# A minibinder against a Hymenobacter SUKH-3 immunity protein

The target was the SUKH-3 immunity protein of a toxin-antitoxin system from an unclassified Hymenobacter.

Target sequence: MHHLLVEAGWHANRTVELSHCQVPASTVAGWPPAVLAFLSEFGGLMLYFIRRDDSIAYLHFDVVRAHQNATGYPLADYAFRAGELALYIIGQAYTENLLLLMSATGQVYGGYEECLYAIAGNGETAIEAICLDLPFREIP

Starting binder: FVDAIIEALQAEFGTVLTDDEKAEFRQLLAENSPGASDETVVQLASQIFRVILRQRERLEGRSGRRRQ

This is the structural model for those sequences.
Amino acid sequence: MHHLLVEAGWHANRTVELSHCQVPASTVAGWPPAVLAFLSEFGGLMLYFIRRDDSIAYLHFDVVRAHQNATGYPLADYAFRAGELALYIIGQAYTENLLLLMSATGQVYGGYEECLYAIAGNGETAIEAICLDLPFREIP
Amino acid sequence: FVDAIIEALQAEFGTVLTDDEKAEFRQLLAENSPGASDETVVQLASQIFRVILRQRERLEGRSGRRRQ
């Protein structure tokens, strides 16, 4: 996992200006500190990894791209089912099949149509779980 | 342009991609590079080349070729 991040351009103390990722300032102003911190370190990265079936997939934190692909996704329903006040889009995984969402406390979830998954308690653990193609707990 | 990138990466890593591997390379690159700068395309291409080589190694390990 660590080498995949470095190949993608990650480094210790990475900080990106989110305005350079074309994210509107009003959107950034609405992010809780955990979401802002995560996207400041990992925003814009693209990671390629191998799934258990030997196919290649990718994970990305391009928020603008993820928002464009999230049209019609039931974000309020996801938040309700997760027990979260709100969920914030941070990226996509498994190419474009799973929308990645983070709560104000840094909990990471995945959404696809009606399906919702608990992925990890923080962004770094979520990256590892996704790149290792680990099973996630489904939230009914 | 993409052909030149593939040739450069093959020389760098000392290997030649199969036709199937090149097709996957082109697909992954095209999906993730619309409107990207040449530098971004080259960086993505390097990542894609590396993951394809890791896929190759994994598939060869599953076939047990080393044991023959």
């Amino acid at each position: 996992m660590h080498h995949l991040l470095v190949e993608a351009g990650w480094h210790a103390n990475r900080t990106v200006e989110l305005s350079h990722c074309q994210v509107p300032a009003s959107t950034v102003a609405g992010w809780p500190p955990a979401v802002l911190a995560f996207l400041s370190e990992f925003g814009g990265l693209m990671l390629y990894f191998i799934r258990r079936d030997d196919s290649i997939a990718y994970l990305h934190f391009d928020v603008v791209r993820a928002h464009q692909n999230a049209t019609g996704y039931p974000l309020a329903d996801y938040a309700f089912r997760a027990g979260e006040l709100a969920l914030y889009i941070i990226g996509q995984a498994y190419t474009e099949n799973l929308l990645l969402l983070m709560s104000a406390t840094g909990q990471v979830y995945g959404g696809y149509e009606e399906c919702l998954y608990a992925i990890a308690g923080n962004g770094e653990t979520a990256i590892e779980a996704i790149c290792l193609d680990l099973p996630f707990r489904e939230i009914p | 342009f993409v052909d030149a990138i593939i040739e450069a990466l093959q020389a760098e890593f000392g290997t030649v991609l199969t036709d199937d591997e090149k097709a996957e390379f082109r697909q992954l690159l095209a999906e993730n590079s619309p409107g990207a700068s040449d530098e971004t395309v080259v960086q993505l291409a390097s990542q894609i080349f590396r993951v394809i080589l890791r896929q190759r190694e994994r598939l060869e390990g599953r076939s047990g070729r080393r044991r023959q």

All structures and outcomes described here came from computation, and none was measured at the bench.

## Binder position 55 and the surrounding helices

Once Q55->Y was in the binder, predicted affinity was far lower than for the starting design, the first parent. Q55, on the third helix, had hydrogen-bonded to the backbone of target D54 and rested against target I56. Tyrosine lay against target I50, D54 and I56 but lost the hydrogen bond. A rigid ring may have been a poor substitute for a flexible polar chain at this strand edge.

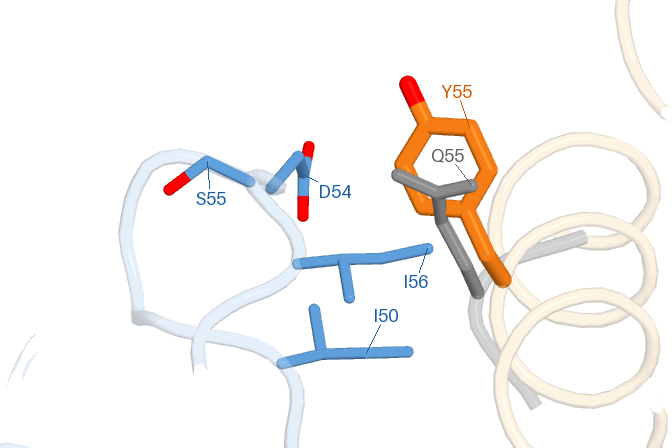
Binder edit Q55->Y beside target I50, D54, S55 and I56, with the old side chain gray, the new one orange and the target's residues blue. Only one of the repeated predictions is pictured each time, with dashes for its possible hydrogen bonds; only those that persist from model to model count as bonds in the text.

With V42->L/Q55->H/E60->D made, binding was expected to be compromised. Binder positions 42 and 60 had no lasting contact with the target before or after. H55 kept the backbone hydrogen bond and met target I50 and I56, while binder V51 lost its hold on I50. The ring may have disturbed its neighbor's packing, though the edits could not be separated.

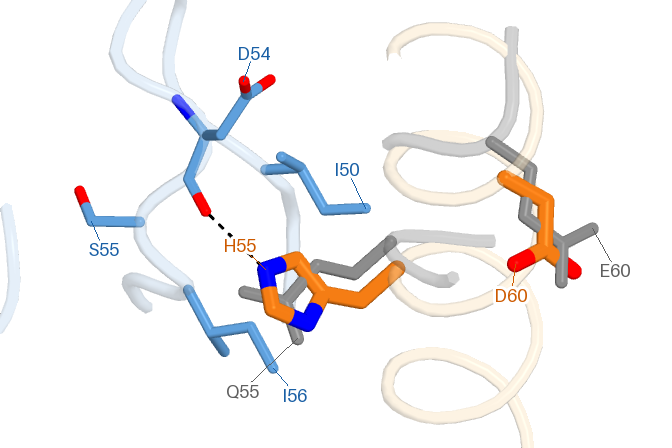
Q55->H and E60->D, shown with target I50, D54, S55 and I56.

Following E24->K, the modelled complex was about as stable, and the parent stayed. Either residue at this second-helix position only grazed target I56, which probably explained the tolerance of a reversed charge. Binder N32 picked up a hydrogen bond to target Y58 with no evident benefit.

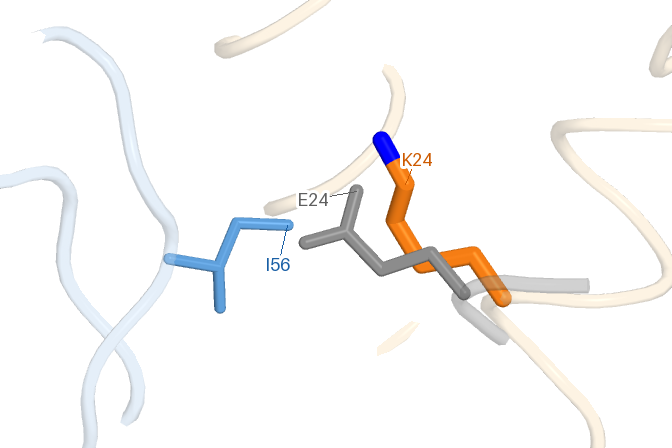
E24->K near target I56.

Predicted affinity after L44->T/Q55->R/G61->R increased over the parent, and this design became the new parent. R55 kept the hydrogen bond to the backbone of target D54 while lying against target I50, D54 and I56. Arginine plausibly suited the site, with a long stem for the isoleucines and a positive tip near the aspartate. Binder T44 gave up leucine's packing on target M46 and just brushed target Y48, position 61 stayed clear of the target, and binder L28 lost target Y48 and I56. No edit could be credited alone.

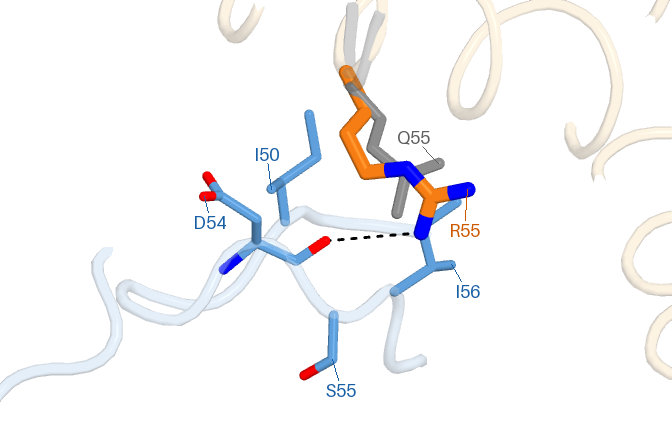
Q55->R among target I50, D54, S55 and I56.

Once E60->D was introduced by itself, computed affinity was essentially unchanged, and the edit was not kept. Neither acid at this third-helix position held a contact with the target. This hinted that the earlier loss with V42->L/Q55->H/E60->D came from the other edits.

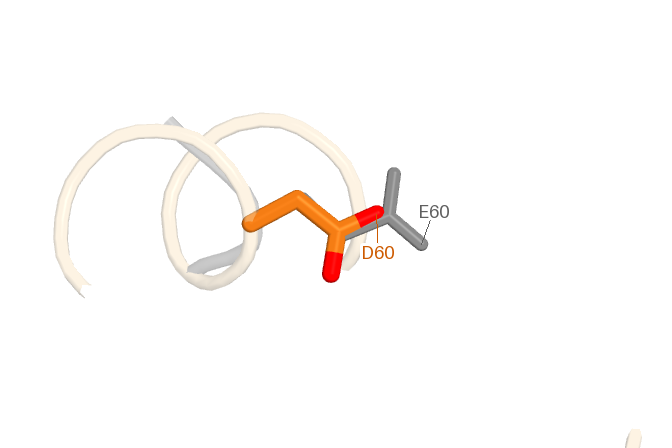
E60->D, with no target residue close enough to be drawn.

## The binder's face against the target's strands

When L28->Y was made, predicted binding was impaired. The second-helix leucine had sat against target Y58, whereas tyrosine settled on target I56. Binder R55 also lost both its packing and its backbone hydrogen bond at target D54. The larger ring may have shifted how the helices sat on the strands.

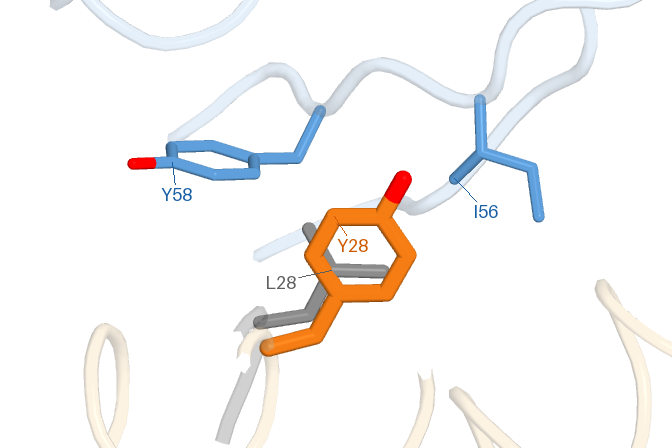
L28->Y with target I56 and Y58.

Following L28->W/V51->F/R55->N, the complex was predicted to be far less stable. The binder could not be placed reliably, so the new contacts were unknown. In the parent, L28 met target Y58, V51 nestled against target Y48, F49, I50 and I56, and R55 spanned target I50, D54 and I56. Large rings could have crowded the interface, and asparagine lacked arginine's reach.

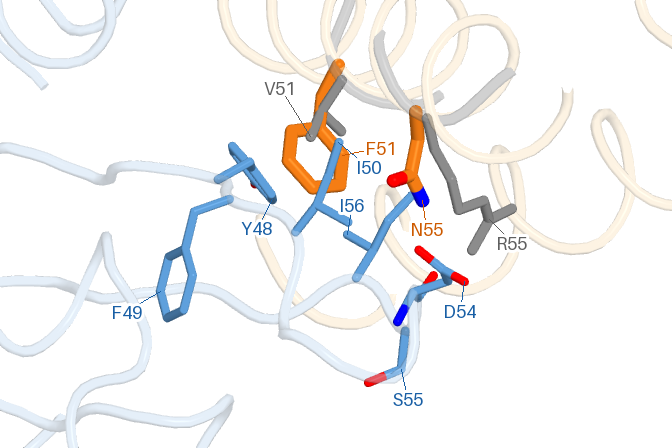
V51->F and R55->N laid onto the parent's pose, with target Y48, F49, I50, D54, S55 and I56.

Computed affinity after E24->N/V51->D/L59->M fell steeply relative to the parent, and no trustworthy binding mode emerged. Binder E24 had been marginal, and binder L59 had leaned on target D54. The likeliest cause was V51->D, which put a charge where valine had met a hydrophobic patch, although that edit was not tested alone.

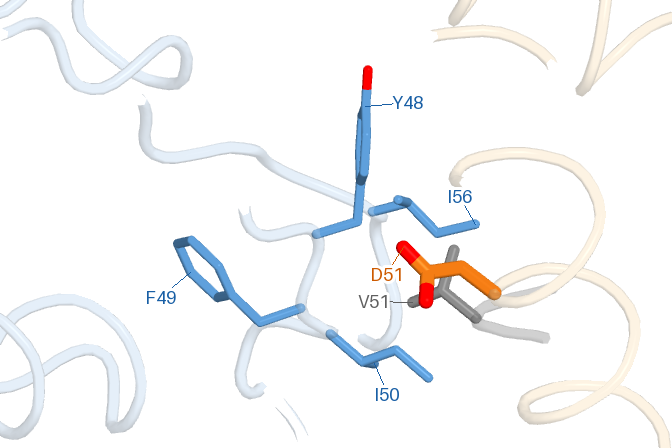
V51->D facing target Y48, F49, I50 and I56.

Once E31->D/R55->E/R62->Y was in the sequence, predicted affinity was much lower, and the binder's position became uncertain. Binder E31 had hydrogen-bonded to target Y58, R55 to the backbone of target D54, and R62 had formed a salt bridge with D54. Removing both arginines and bringing an acid near that aspartate probably turned attraction into repulsion.

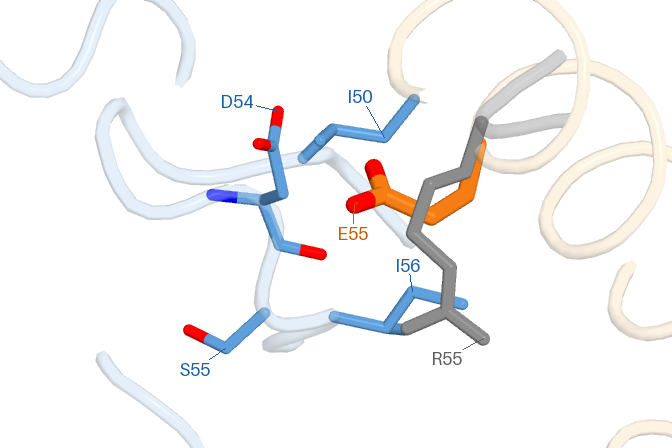
R55->E superimposed on the parent's pose, beside target I50, D54, S55 and I56.

With Q43->H/I52->H/R55->F made, binding was expected to suffer badly, and the model found no dependable arrangement. Binder Q43 had only skimmed target E7 and A8, and binder I52 had skimmed target I56, so R55 had the most to lose. Phenylalanine could not donate its side-chain hydrogen bond, and the result echoed the earlier rings at 55, though the histidines may have contributed.

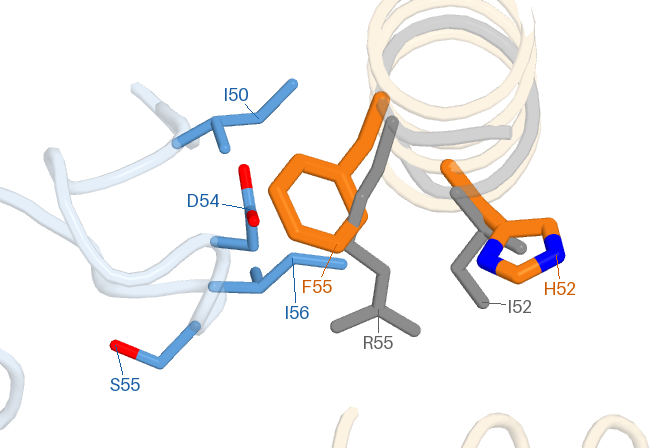
R55->F and I52->H placed on the parent's pose, with target I50, D54, S55 and I56.

Following I52->L/R55->A/E60->D, the modelled complex was less stable. Binder L52 sat more fully against target I56 than isoleucine had, and position 60 remained out of contact. A55 still touched target I50 and I56 but no longer reached D54. Since E60->D had been neutral alone, the lost link to D54 was a reasonable suspect.

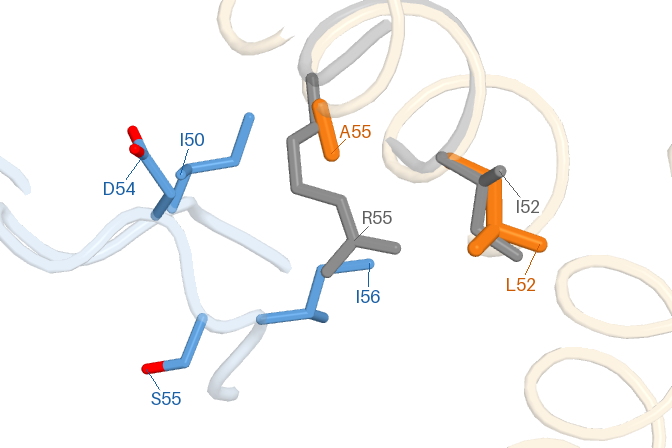
R55->A and I52->L next to target I50, D54, S55 and I56.

## The second helix beside target I56 and Y58

Predicted affinity after E31->V was maintained at about the parent's level, and the edit was not adopted. Binder E31's hydrogen bond to target Y58 gave way to glancing contact with target Y58 and R65. That bond apparently added little, perhaps because water could satisfy the same groups.

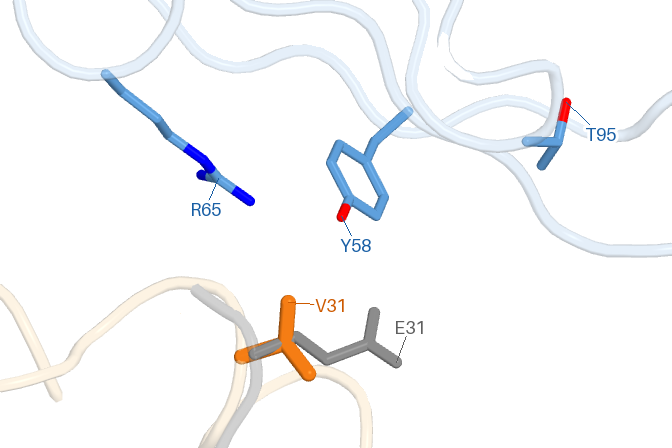
E31->V near target Y58, R65 and T95.

Once E24->Y was in place, computed affinity was lower. Where glutamate had only grazed target I56, tyrosine pressed against it and hydrogen-bonded to its backbone. Binder L28 moved from target Y58 to I56, binder N32 gained packing on target Y48, and binder R62 bonded to the backbone of target R52. However, binder E31 lost its bond to Y58, and binder R55 its packing on target D54. The ring seemed to have gained its foothold by rearranging the interface unfavorably.

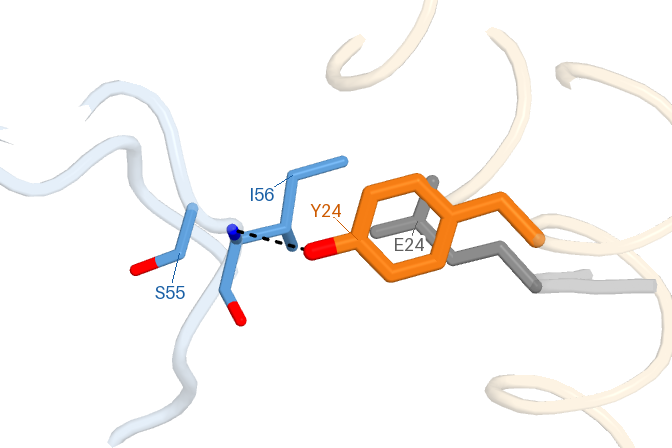
E24->Y beside target S55 and I56.

When E24->R/L28->K/R50->K was made, predicted binding was severely weakened. Binder R24 brushed target D54 and S55, and K50 touched target E7 as lightly as arginine had. K28 left target Y58 to pack on target I56 and bond to its backbone. Binder E31 lost Y58 too, while binder N32 gained packing on target Y48. A charge replacing leucine on this nonpolar surface may have been costly, but the contacts did not clearly explain so large a drop.

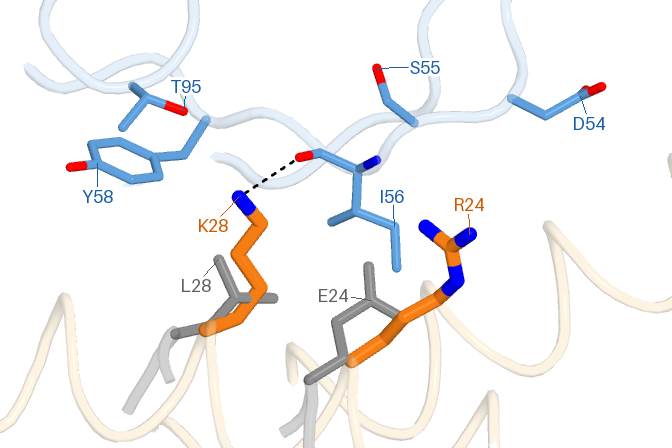
L28->K and E24->R with target D54, S55, I56, Y58 and T95.

## The third helix and the N-terminus

Following I48->Y/R54->I/R55->G, the complex was computed to be much less stable, with no credible placement of the binder. Binder I48 had packed against target Y48, binder R54 had made a salt bridge with target E7, and binder R55 had engaged target D54. The edits removed both charged side chains and introduced glycine, which tends to loosen a helix. Any of these changes could have mattered.

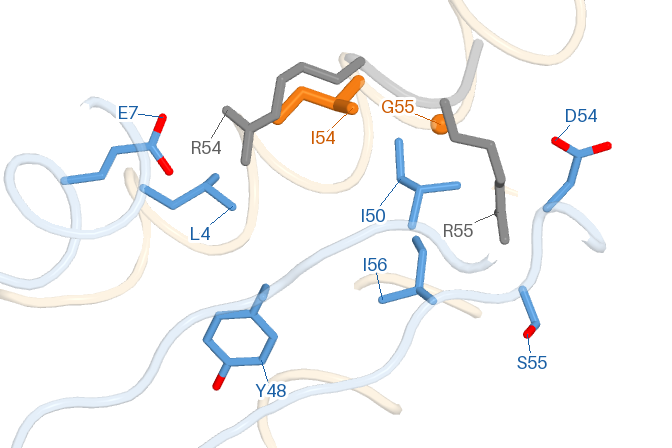
R54->I and R55->G overlaid on the parent's pose, with target L4, E7, Y48, I50, D54 and I56.

Expected affinity after E31->M/R54->L/L59->A decreased against the parent. Binder M31 packed on target Y58 in place of the hydrogen bond, and binder L28 shifted from Y58 to target I56. L54 traded the salt bridge with target E7 for contact with target I50, and A59 no longer reached target D54. Since position 31 had tolerated valine, the losses at binder 54 and 59 seemed the likelier causes.

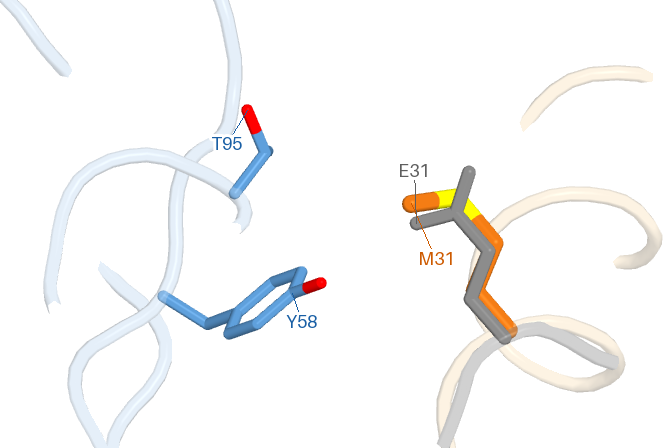
E31->M beside target Y58 and T95.

Once F1->S was in the sequence, predicted affinity was higher, and this design became the parent. Neither residue in the binder's N-terminal loop had a stable contact with the target, so the interface did not explain the gain. Replacing a possibly exposed aromatic group with a small polar one may have helped the binder itself.

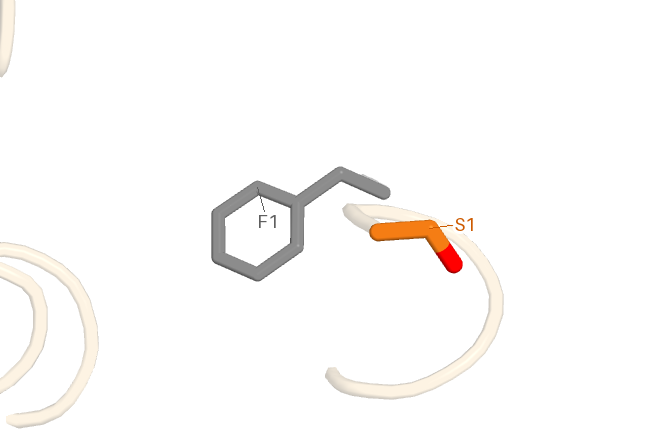
F1->S, with no target residue near enough to appear.

With Q47->Y/R54->M/R55->G made, binding was predicted to be greatly compromised, and the binder's placement was unresolved. Binder Q47 had fitted against target E7, A8 and Y48 and hydrogen-bonded to the backbone of target M46. Tyrosine was probably too bulky there, while the other edits removed the arginines serving target E7 and D54. Their separate shares were unknown.

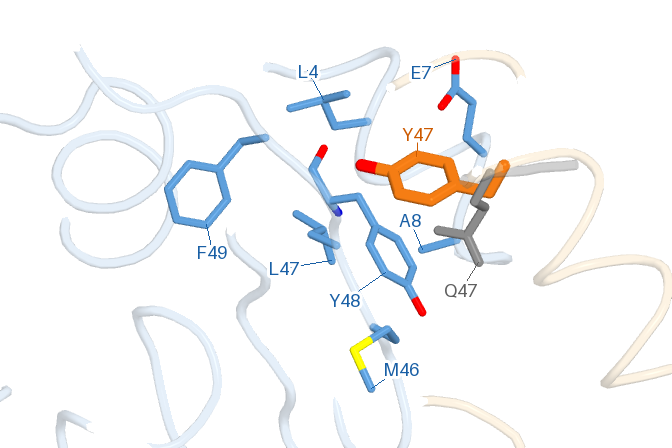
Q47->Y set onto the parent's pose, among target L4, E7, A8, M46, L47, Y48 and F49.

## What the target wants from a binder

The best design carried F1->S/L44->T/Q55->R/G61->R. It was predicted to bind far better than the starting design, with a confidently modelled interface.

Final binder: SVDAIIEALQAEFGTVLTDDEKAEFRQLLAENSPGASDETVVQTASQIFRVILRRRERLERRSGRRRQ

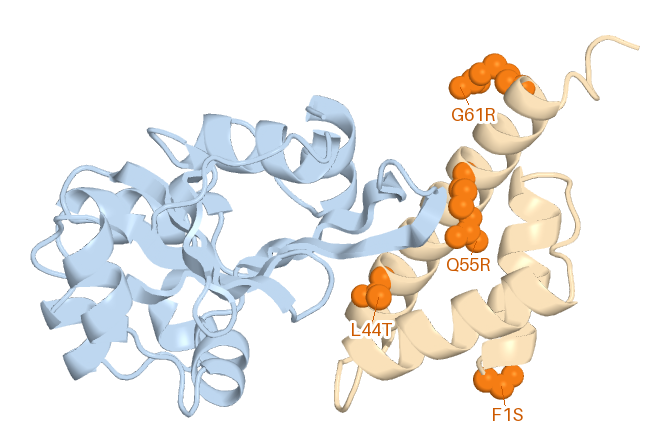
The whole final complex, with the target pale blue, the binder pale orange and the side chains that differ from the start as orange spheres.

The predictions favored a compact nonpolar center bordered by arginines. Binder V51 covered target Y48, F49, I50 and I56, supported by the aliphatic side chains of binder I48, I52 and L28. At binder 55, a long, flexible hydrogen-bond donor fared best, and every design that replaced the arginine did worse, though always alongside other edits.

Target D54 drew positive charge, forming salt bridges with binder R58 and R62, with binder L59 alongside. Target E7 paired with binder R54 and touched binder R50. Amides supplied further anchors: binder Q47 bonded to the backbone of target M46, and binder N32 to target Y48 and R65. N32 and R58 were never edited, so their roles rested on modelled contacts alone.

The predictions argued against rings at binder 24, 28 and 55 and, less directly, against bulk at 47, 48 and 51, charge at 28 and 51, or an acid facing target D54. They tolerated lysine at binder 24, valine at 31 and aspartate at 60, and preferred serine to phenylalanine at the N-terminus. New contacts were no guarantee of better predicted binding when existing ones at target D54 and Y58 were lost.